Q: The target is the iron-sulfur cluster co-chaperone HscB: MWPAGPEGLRRAWTALRAGAAAGKALSGGAAAQAQSRPPCWSCGGAAAEEAGDAHALFCPTCRALQPPDPARDYFRLMDCCRSFTVDIRKLQRRYQQLQNLVHPDHFSQRSQTERDFSEKHSTLVNEAYKTLLIPLSRGLYLLKLSGLVIPEGTDSEMDTQFLVEVMEVNEKLAEAQSEAAIEEVETLVKDKQKKLTEDVSRAFEQDDLQKAKELLTKMRYFSNLEEKVKIKKIPS

The starting minibinder is: SEDDEILALAEAIFSEIQRRVAEAGGPEGRVAAAREVLALVSPEVLRAMRKNPAFQEWLSRNQLKFPREVRLELYRNFLPQ

Predicted starting complex, target first:
Amino acid sequence: MWPAGPEGLRRAWTALRAGAAAGKALSGGAAAQAQSRPPCWSCGGAAAEEAGDAHALFCPTCRALQPPDPARDYFRLMDCCRSFTVDIRKLQRRYQQLQNLVHPDHFSQRSQTERDFSEKHSTLVNEAYKTLLIPLSRGLYLLKLSGLVIPEGTDSEMDTQFLVEVMEVNEKLAEAQSEAAIEEVETLVKDKQKKLTEDVSRAFEQDDLQKAKELLTKMRYFSNLEEKVKIKKIPS
Amino acid sequence: SEDDEILALAEAIFSEIQRRVAEAGGPEGRVAAAREVLALVSPEVLRAMRKNPAFQEWLSRNQLKFPREVRLELYRNFLPQ
Repeated sequence: MWPAGPEGLRRAWTALRAGAAAGKALSGGAAAQAQSRPPCWSCGGAAAEEAGDAHALFCPTCRALQPPDPARDYFRLMDCCRSFTVDIRKLQRRYQQLQNLVHPDHFSQRSQTERDFSEKHSTLVNEAYKTLLIPLSRGLYLLKLSGLVIPEGTDSEMDTQFLVEVMEVNEKLAEAQSEAAIEEVETLVKDKQKKLTEDVSRAFEQDDLQKAKELLTKMRYFSNLEEKVKIKKIPS
Repeated sequence: SEDDEILALAEAIFSEIQRRVAEAGGPEGRVAAAREVLALVSPEVLRAMRKNPAFQEWLSRNQLKFPREVRLELYRNFLPQ
């Protein structure tokens, strides 16, 4: 069902055309328009349209749990602005709210169809939460939504100055034999990761996606170093 | 096992680099020697080695025997992500 009758749709399109007339020359941009959702699988009633209300996962008429919406990205699912800056407490509350509604434990007495949908929803909510919780994965996901991909383990375009920095930290960690030496490396890695995160935030604020891609690539290297530090801190 | 095969390949590559580096006449020659050996390894094999945790642990114990300029070239090819 396309939302609203022809009048509601035409009003929405007219307002968009007036405000986005310059973008009309790029007909591909119209693909971002929301599509009507299919009617309820159980009763045939009209689907809910409100993306921010967690109860929109249920049919407004018969209350049957609907399948996940494949057009909704993780930010929409978690009721967050599409932004590198995320309110973590709000994200955690939305995660809990969604799991309280869709976790399979709540559907043990429901049909197999609803139980299957609850499992799909819960899996998706977990993945969205994990992705948006961590700055690195959140930033990589933002790039993906913009059509940019950072290949894992194959990017050799790192500048020499950064490569020297990473090498020196790796070697300092490899040579560290005291708790104090390991903690010194830990501090260096955490400080660099914090600065990289701040720089990524600025790049996204400036809509400089190529710079954000470069910085997120560097963050992956320091994320690996952070893990190496954790492993070396574990008493043998 | 895949780990054993990758480590055997790593030992072969690093032994050849070490041999050529020992014969090189200065820092630029040492870097060139390392690059020449690594160029013989297909990009697919380099990616497989880079992603392998056993290789990464082995590398951390074995790269320090090379001169700094050679170690930089090794990191250019083998840094994990």

A: All structures and binding outcomes here are computational estimates, and none has been measured.

Q: Binder Tyr75 rests against target Met167 and Asn170, while binder Gln81 touches Gly153 and Tyr221 and hydrogen-bonds to Arg220. What happens to binding with Tyr75Leu and Gln81Asp?

A: It is predicted to deteriorate. The binder shifts, with Leu75 meeting target Leu163, Val166 and Met167, and Asp81 hydrogen-bonding to Gly153 and Asn224. Lost packing against target Asn170 or Tyr221 may matter, but either change could be responsible.

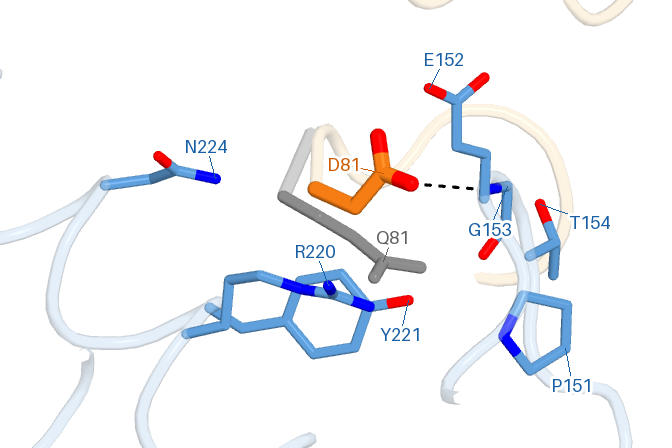
Gln81Asp near target Gly153, Arg220 and Asn224, with the old side chain gray, the new one orange and target residues blue. Only one of the repeated predictions is pictured each time, with dashes for its possible hydrogen bonds; the text goes by what most predictions agree on, which may be fewer bonds.

Q: In binder helix 4, Gln56 has no steady contact and Leu64 leans on target Glu171. Does Gln56Arg with Leu64Arg help, hurt or do nothing?

A: It hurts predicted binding. Arg56 finds no steady partner, and Arg64 only grazes target Ala174 and Glu175. New contacts near the target's N-terminus apparently do not make up for the leucine's packing.

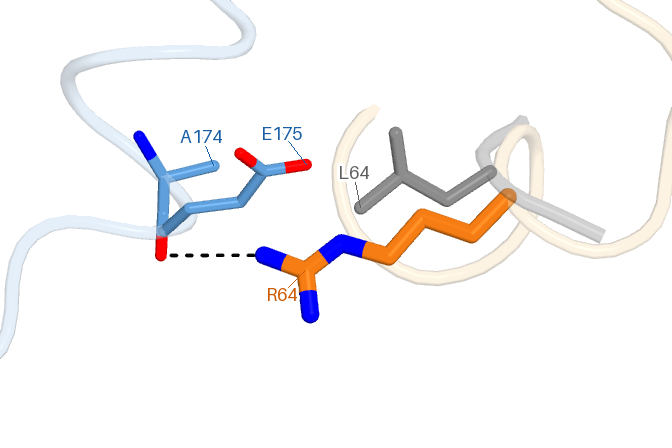
Leu64Arg near target Ala174 and Glu175, with the old binder overlaid on the new pose.

Q: Binder Ser60 grazes target Ala174, and Arg68, in helix 5, touches target Met167 and forms a salt bridge with Glu168. Ser60Ala with Arg68Glu: gain, loss or wash?

A: A predicted loss. The pose shifts, and although the Ala174 and Met167 contacts survive, Glu68 puts a negative charge beside target Glu168. Turning attraction into repulsion is the likeliest cause, though neither change is isolated.

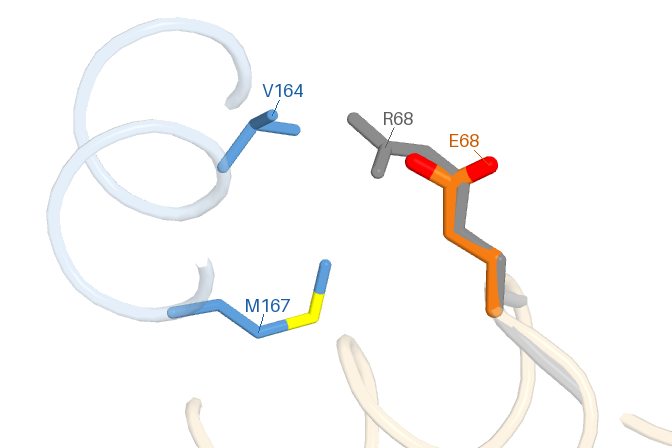
Arg68Glu near target Val164 and Met167, with the old binder overlaid on the new pose.

Q: Binder Leu72, in helix 5, lies against target Leu163, Val164 and Met167. Leu79, in the binder's tail, meets Leu163, Val166 and Tyr221. Is the Leu72Phe, Leu79Ser variant stronger or weaker?

A: Weaker, as modelled. In a shifted pose, Phe72 adds target Thr160, while Ser79 keeps only Tyr221. Serine gives up hydrophobic packing, and the larger ring may also displace the helix.

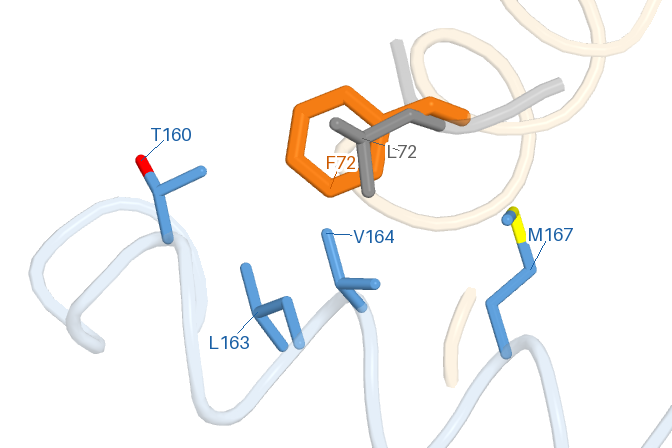
Leu72Phe among target Thr160, Leu163, Val164 and Met167.

Q: Does Leu72Arg alone, facing that same hydrophobic patch, bind more tightly than the working design?

A: No, predicted binding is far weaker. No reliable pose emerges, so the new contacts are unknown. Burying a charge among nonpolar side chains is probably too costly.

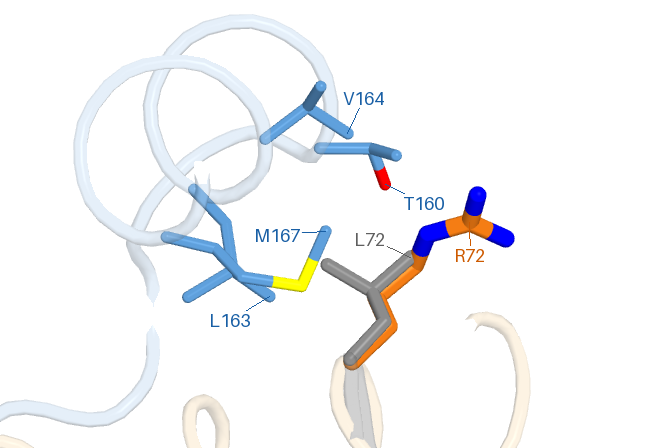
Leu72Arg overlaid on the earlier pose, beside target Leu163, Val164 and Met167.

Q: Binder Tyr75 contacts target Met167 and Asn170, and Pro80 in the tail contacts target Asn224. What happens with Tyr75Met and Pro80Ala?

A: Binding is expected to deteriorate. Met75 keeps only Met167, and Ala80 just brushes target Tyr221 and Asn224. Both lose packing, and removing proline may loosen the tail. The working design is still the starting sequence.

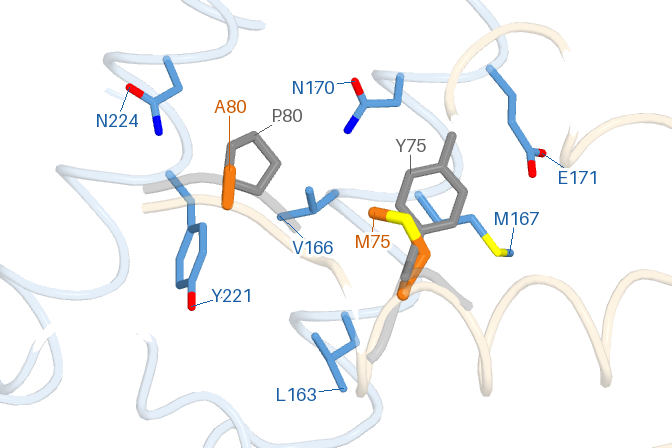
Tyr75Met and Pro80Ala near target Met167, Asn170, Tyr221 and Asn224.

Q: Arg47, in binder helix 3, skims target Gly153 and Thr154, while the terminal Gln81 meets target Gly153, Arg220 and Tyr221. How do Arg47Gln and Gln81Asn rate?

A: They help predicted binding, and this becomes the working design. Gln47 skims target Glu152 and Gly153. Asn81 hydrogen-bonds to the target backbone at Pro151 and Gly153 and touches Glu152 and Tyr221, while binder Lys51 gains a salt bridge to Glu152. The shorter amide may suit this target loop, but the credit belongs to the pair.

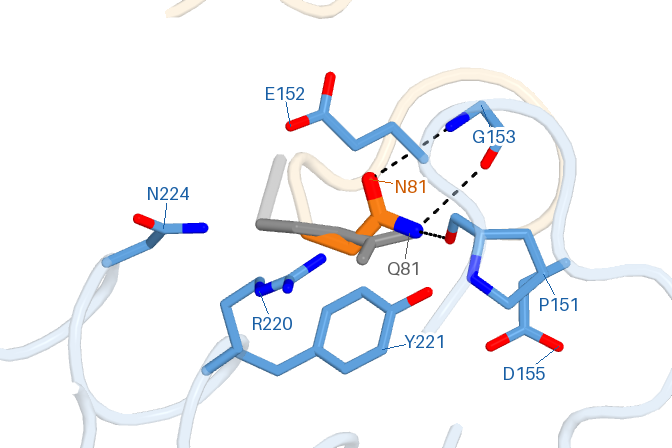
Gln81Asn near target Pro151, Glu152, Gly153 and Tyr221, with the old binder overlaid on the new pose.

Q: Binder Ser60 hardly reaches target Ala174, and Leu79 now sits against target Val166 and Tyr221. Ser60Asp with Leu79Phe: gain, loss or wash?

A: A predicted wash, so neither is kept. Asp60 hydrogen-bonds to target Asn170 and pairs with Lys228, and Phe79 adds Asn170, Asn224 and Leu225. The richer contacts do not explain the flat result, though the changes might offset each other.

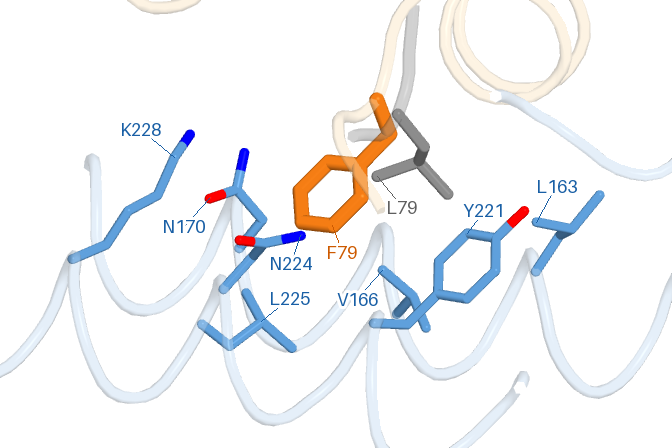
Leu79Phe among target Val166, Asn170, Tyr221, Asn224 and Leu225.

Q: Binder Arg68 still meets target Met167 and Glu168. Is the Arg68Leu variant stronger or weaker than the working design?

A: Far weaker, by prediction. Leucine keeps the Met167 contact but loses the salt bridge. Together with the Arg68Glu variant, this suggests that the positive charge matters and packing alone cannot replace it.

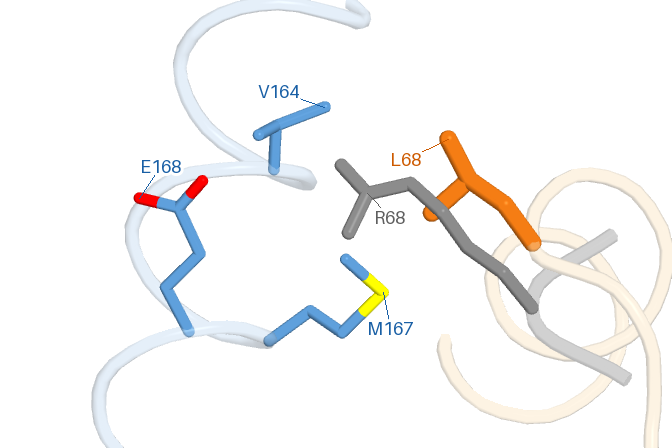
Arg68Leu beside target Val164, Met167 and Glu168.

Q: Leu9, in binder helix 1, has no steady partner, while Tyr75 lies on target Met167 and Asn170. Do Leu9Ile and Tyr75Trp tighten binding?

A: No, computed binding is weaker. Ile9 stays unengaged and Trp75 keeps the same partners, so the contacts leave this unexplained. The bulkier ring may fit less well, or isoleucine may disturb its helix.

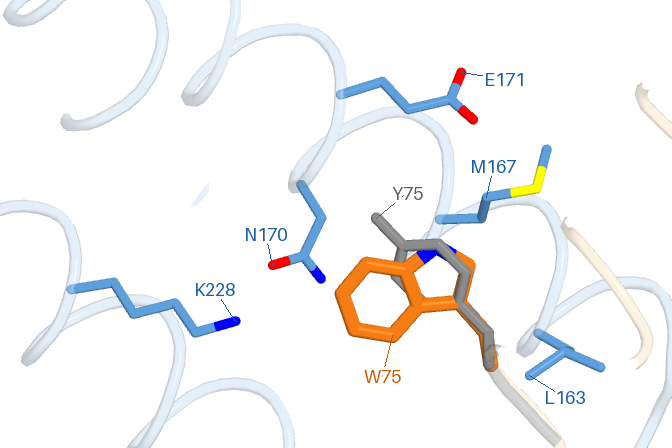
Tyr75Trp near target Leu163, Met167 and Asn170.

Q: Glu5, also in binder helix 1, makes no lasting target contact. What happens with Glu5Asp?

A: Predicted binding stays about level, and the change is not kept. Asp5 makes no lasting contact either, so shortening the side chain probably matters little.

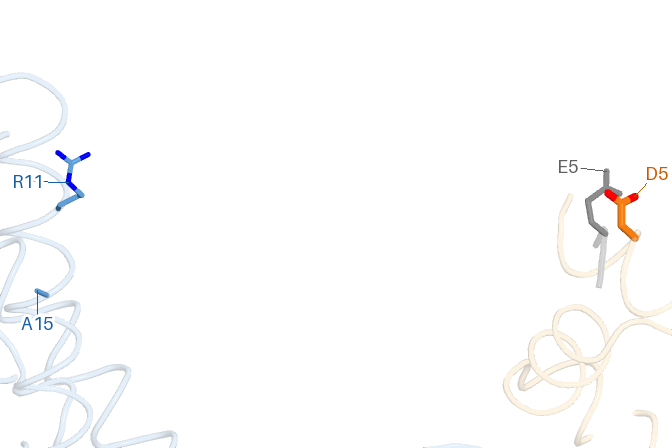
Glu5Asp with target Arg11 and Ala15.

Q: Binder Tyr75 touches target Met167 and Asn170, and its neighbour Arg76 touches target Leu163. Does Tyr75Met with Arg76Lys help, hurt or do nothing?

A: It hurts greatly in the prediction. Those contacts persist, and Lys76 adds a backbone hydrogen bond to target Thr154, so the contacts offer no clear cause. The flat aromatic and guanidinium groups may provide a fit that their slimmer replacements lack.

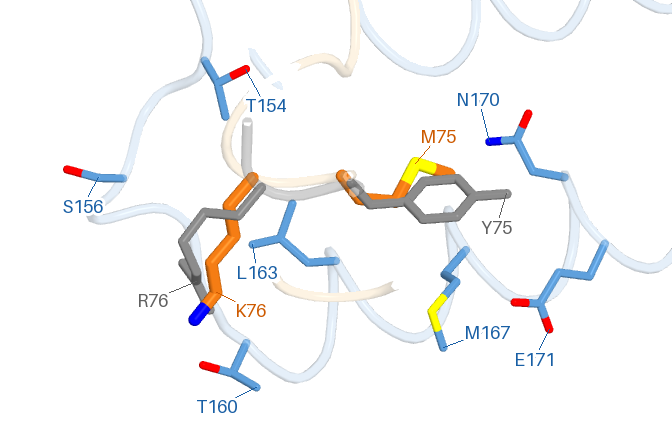
Tyr75Met and Arg76Lys near target Thr154, Leu163, Met167 and Asn170.

Q: Back at the binder's unengaged Glu5, is Glu5His a gain, loss or wash?

A: A computed wash, so Glu5 stays. Histidine also finds no steady partner, which suggests that the negative charge here is dispensable.

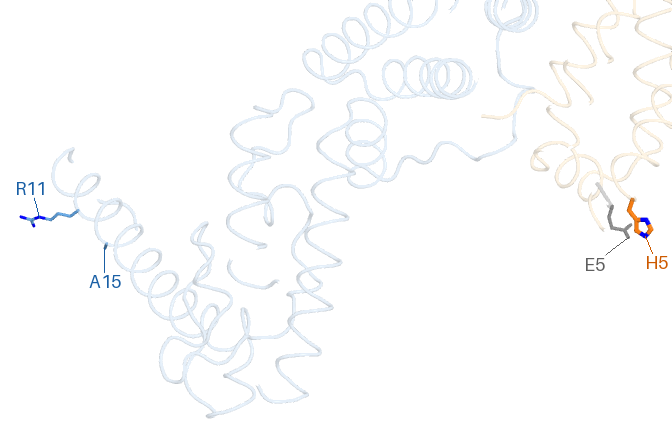
Glu5His with target Arg11 and Ala15.

Q: In binder helix 4, Leu59 has no steady target contact and Gln63 brushes target Glu171. Is the Leu59Phe, Gln63Ala variant stronger or weaker?

A: Stronger, as predicted, and both join the working design. Neither new residue steadily touches the target, though binder Asn81 gains packing against target Gly153. The effect may be indirect: alanine favors helices, and phenylalanine could improve the binder's internal packing.

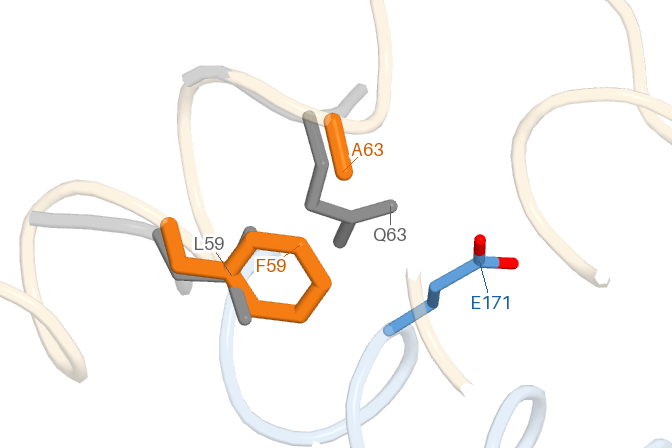
Gln63Ala and Leu59Phe with target Glu171.

Q: Glu16, in binder helix 1, lacks a steady partner, and Tyr75 still meets target Met167 and Asn170. Does Glu16Ala with Tyr75Ser bind more tightly?

A: No, modelled binding is weaker. Ala16 stays unengaged, Ser75 keeps only Met167, and binder Leu79 trades target Tyr221 for Asn170. Serine probably cannot fill the ring's space, though the other change may contribute.

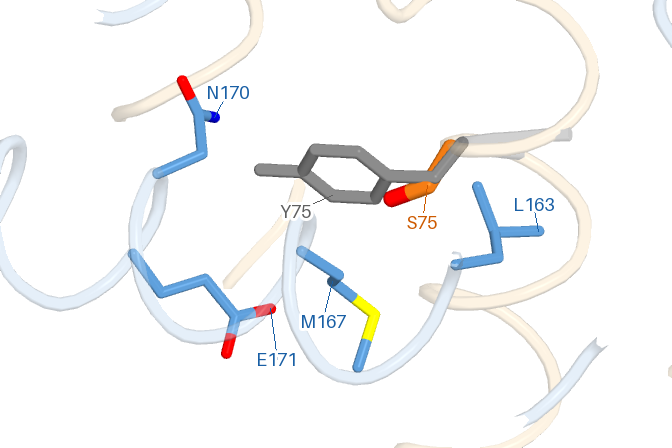
Tyr75Ser near target Leu163, Met167 and Asn170.

Q: In the working design, binder Leu79 rests on target Val166 and Tyr221. What happens with Leu79Phe alone?

A: Binding is predicted to improve, and the change is kept. Phe79 retains both partners and adds target Asn170, Asn224, Leu225 and Lys228, while binder Ser60 and Tyr75 gain hydrogen bonds to Asn170. The ring probably fills the space between the target helices better. Ser60Asp may have masked this benefit earlier, although that variant also lacked Leu59Phe and Gln63Ala.

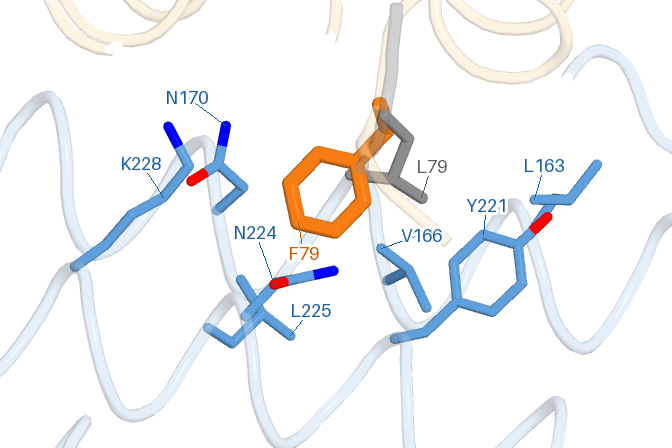
Leu79Phe among target Val166, Asn170, Tyr221, Asn224, Leu225 and Lys228.

Q: Which design comes out best overall?

A: The one carrying Arg47Gln, Leu59Phe, Gln63Ala, Leu79Phe and Gln81Asn. It is predicted to bind far better than the start, with a confidently modelled interface: SEDDEILALAEAIFSEIQRRVAEAGGPEGRVAAAREVLALVSPEVLQAMRKNPAFQEWFSRNALKFPREVRLELYRNFFPN

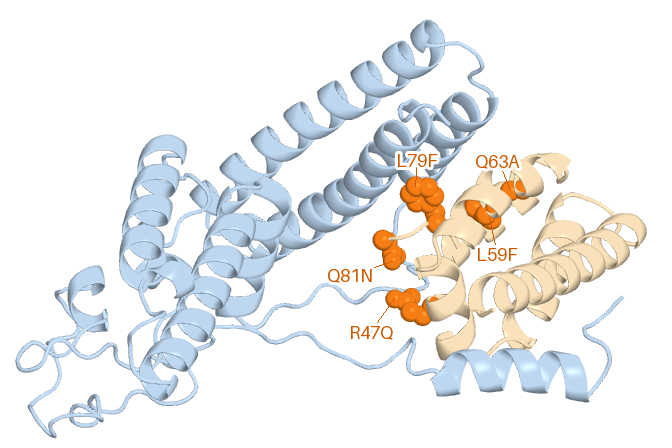
The final complex, with the target pale blue, the binder pale orange and side chains that differ from the start as orange spheres.

Q: What does this target want from a binder?

A: The predictions favor a hydrophobic centre carried by binder helix 5 and the tail. That means leucine at 72 against target Leu163 and Val164, and phenylalanine at 79 between target Val166 and Tyr221. They also favor tyrosine at 75 against target Met167 and Asn170, although every replacement there came with a second change. Binder Leu64, Arg76 and Pro80 seem worth keeping, with the same caveat.

Around that centre, they favor a positive charge at binder position 68 for target Glu168, and the Gln47 and Asn81 combination along the target loop at Glu152 and Gly153. Binder Phe59 and Ala63 help as a pair without steady target contact, while position 5 tolerates both replacements tried. The predictions argue against putting arginine at 72, removing the positive charge at 68, shrinking 75 or 79, or assuming that more contacts mean tighter binding.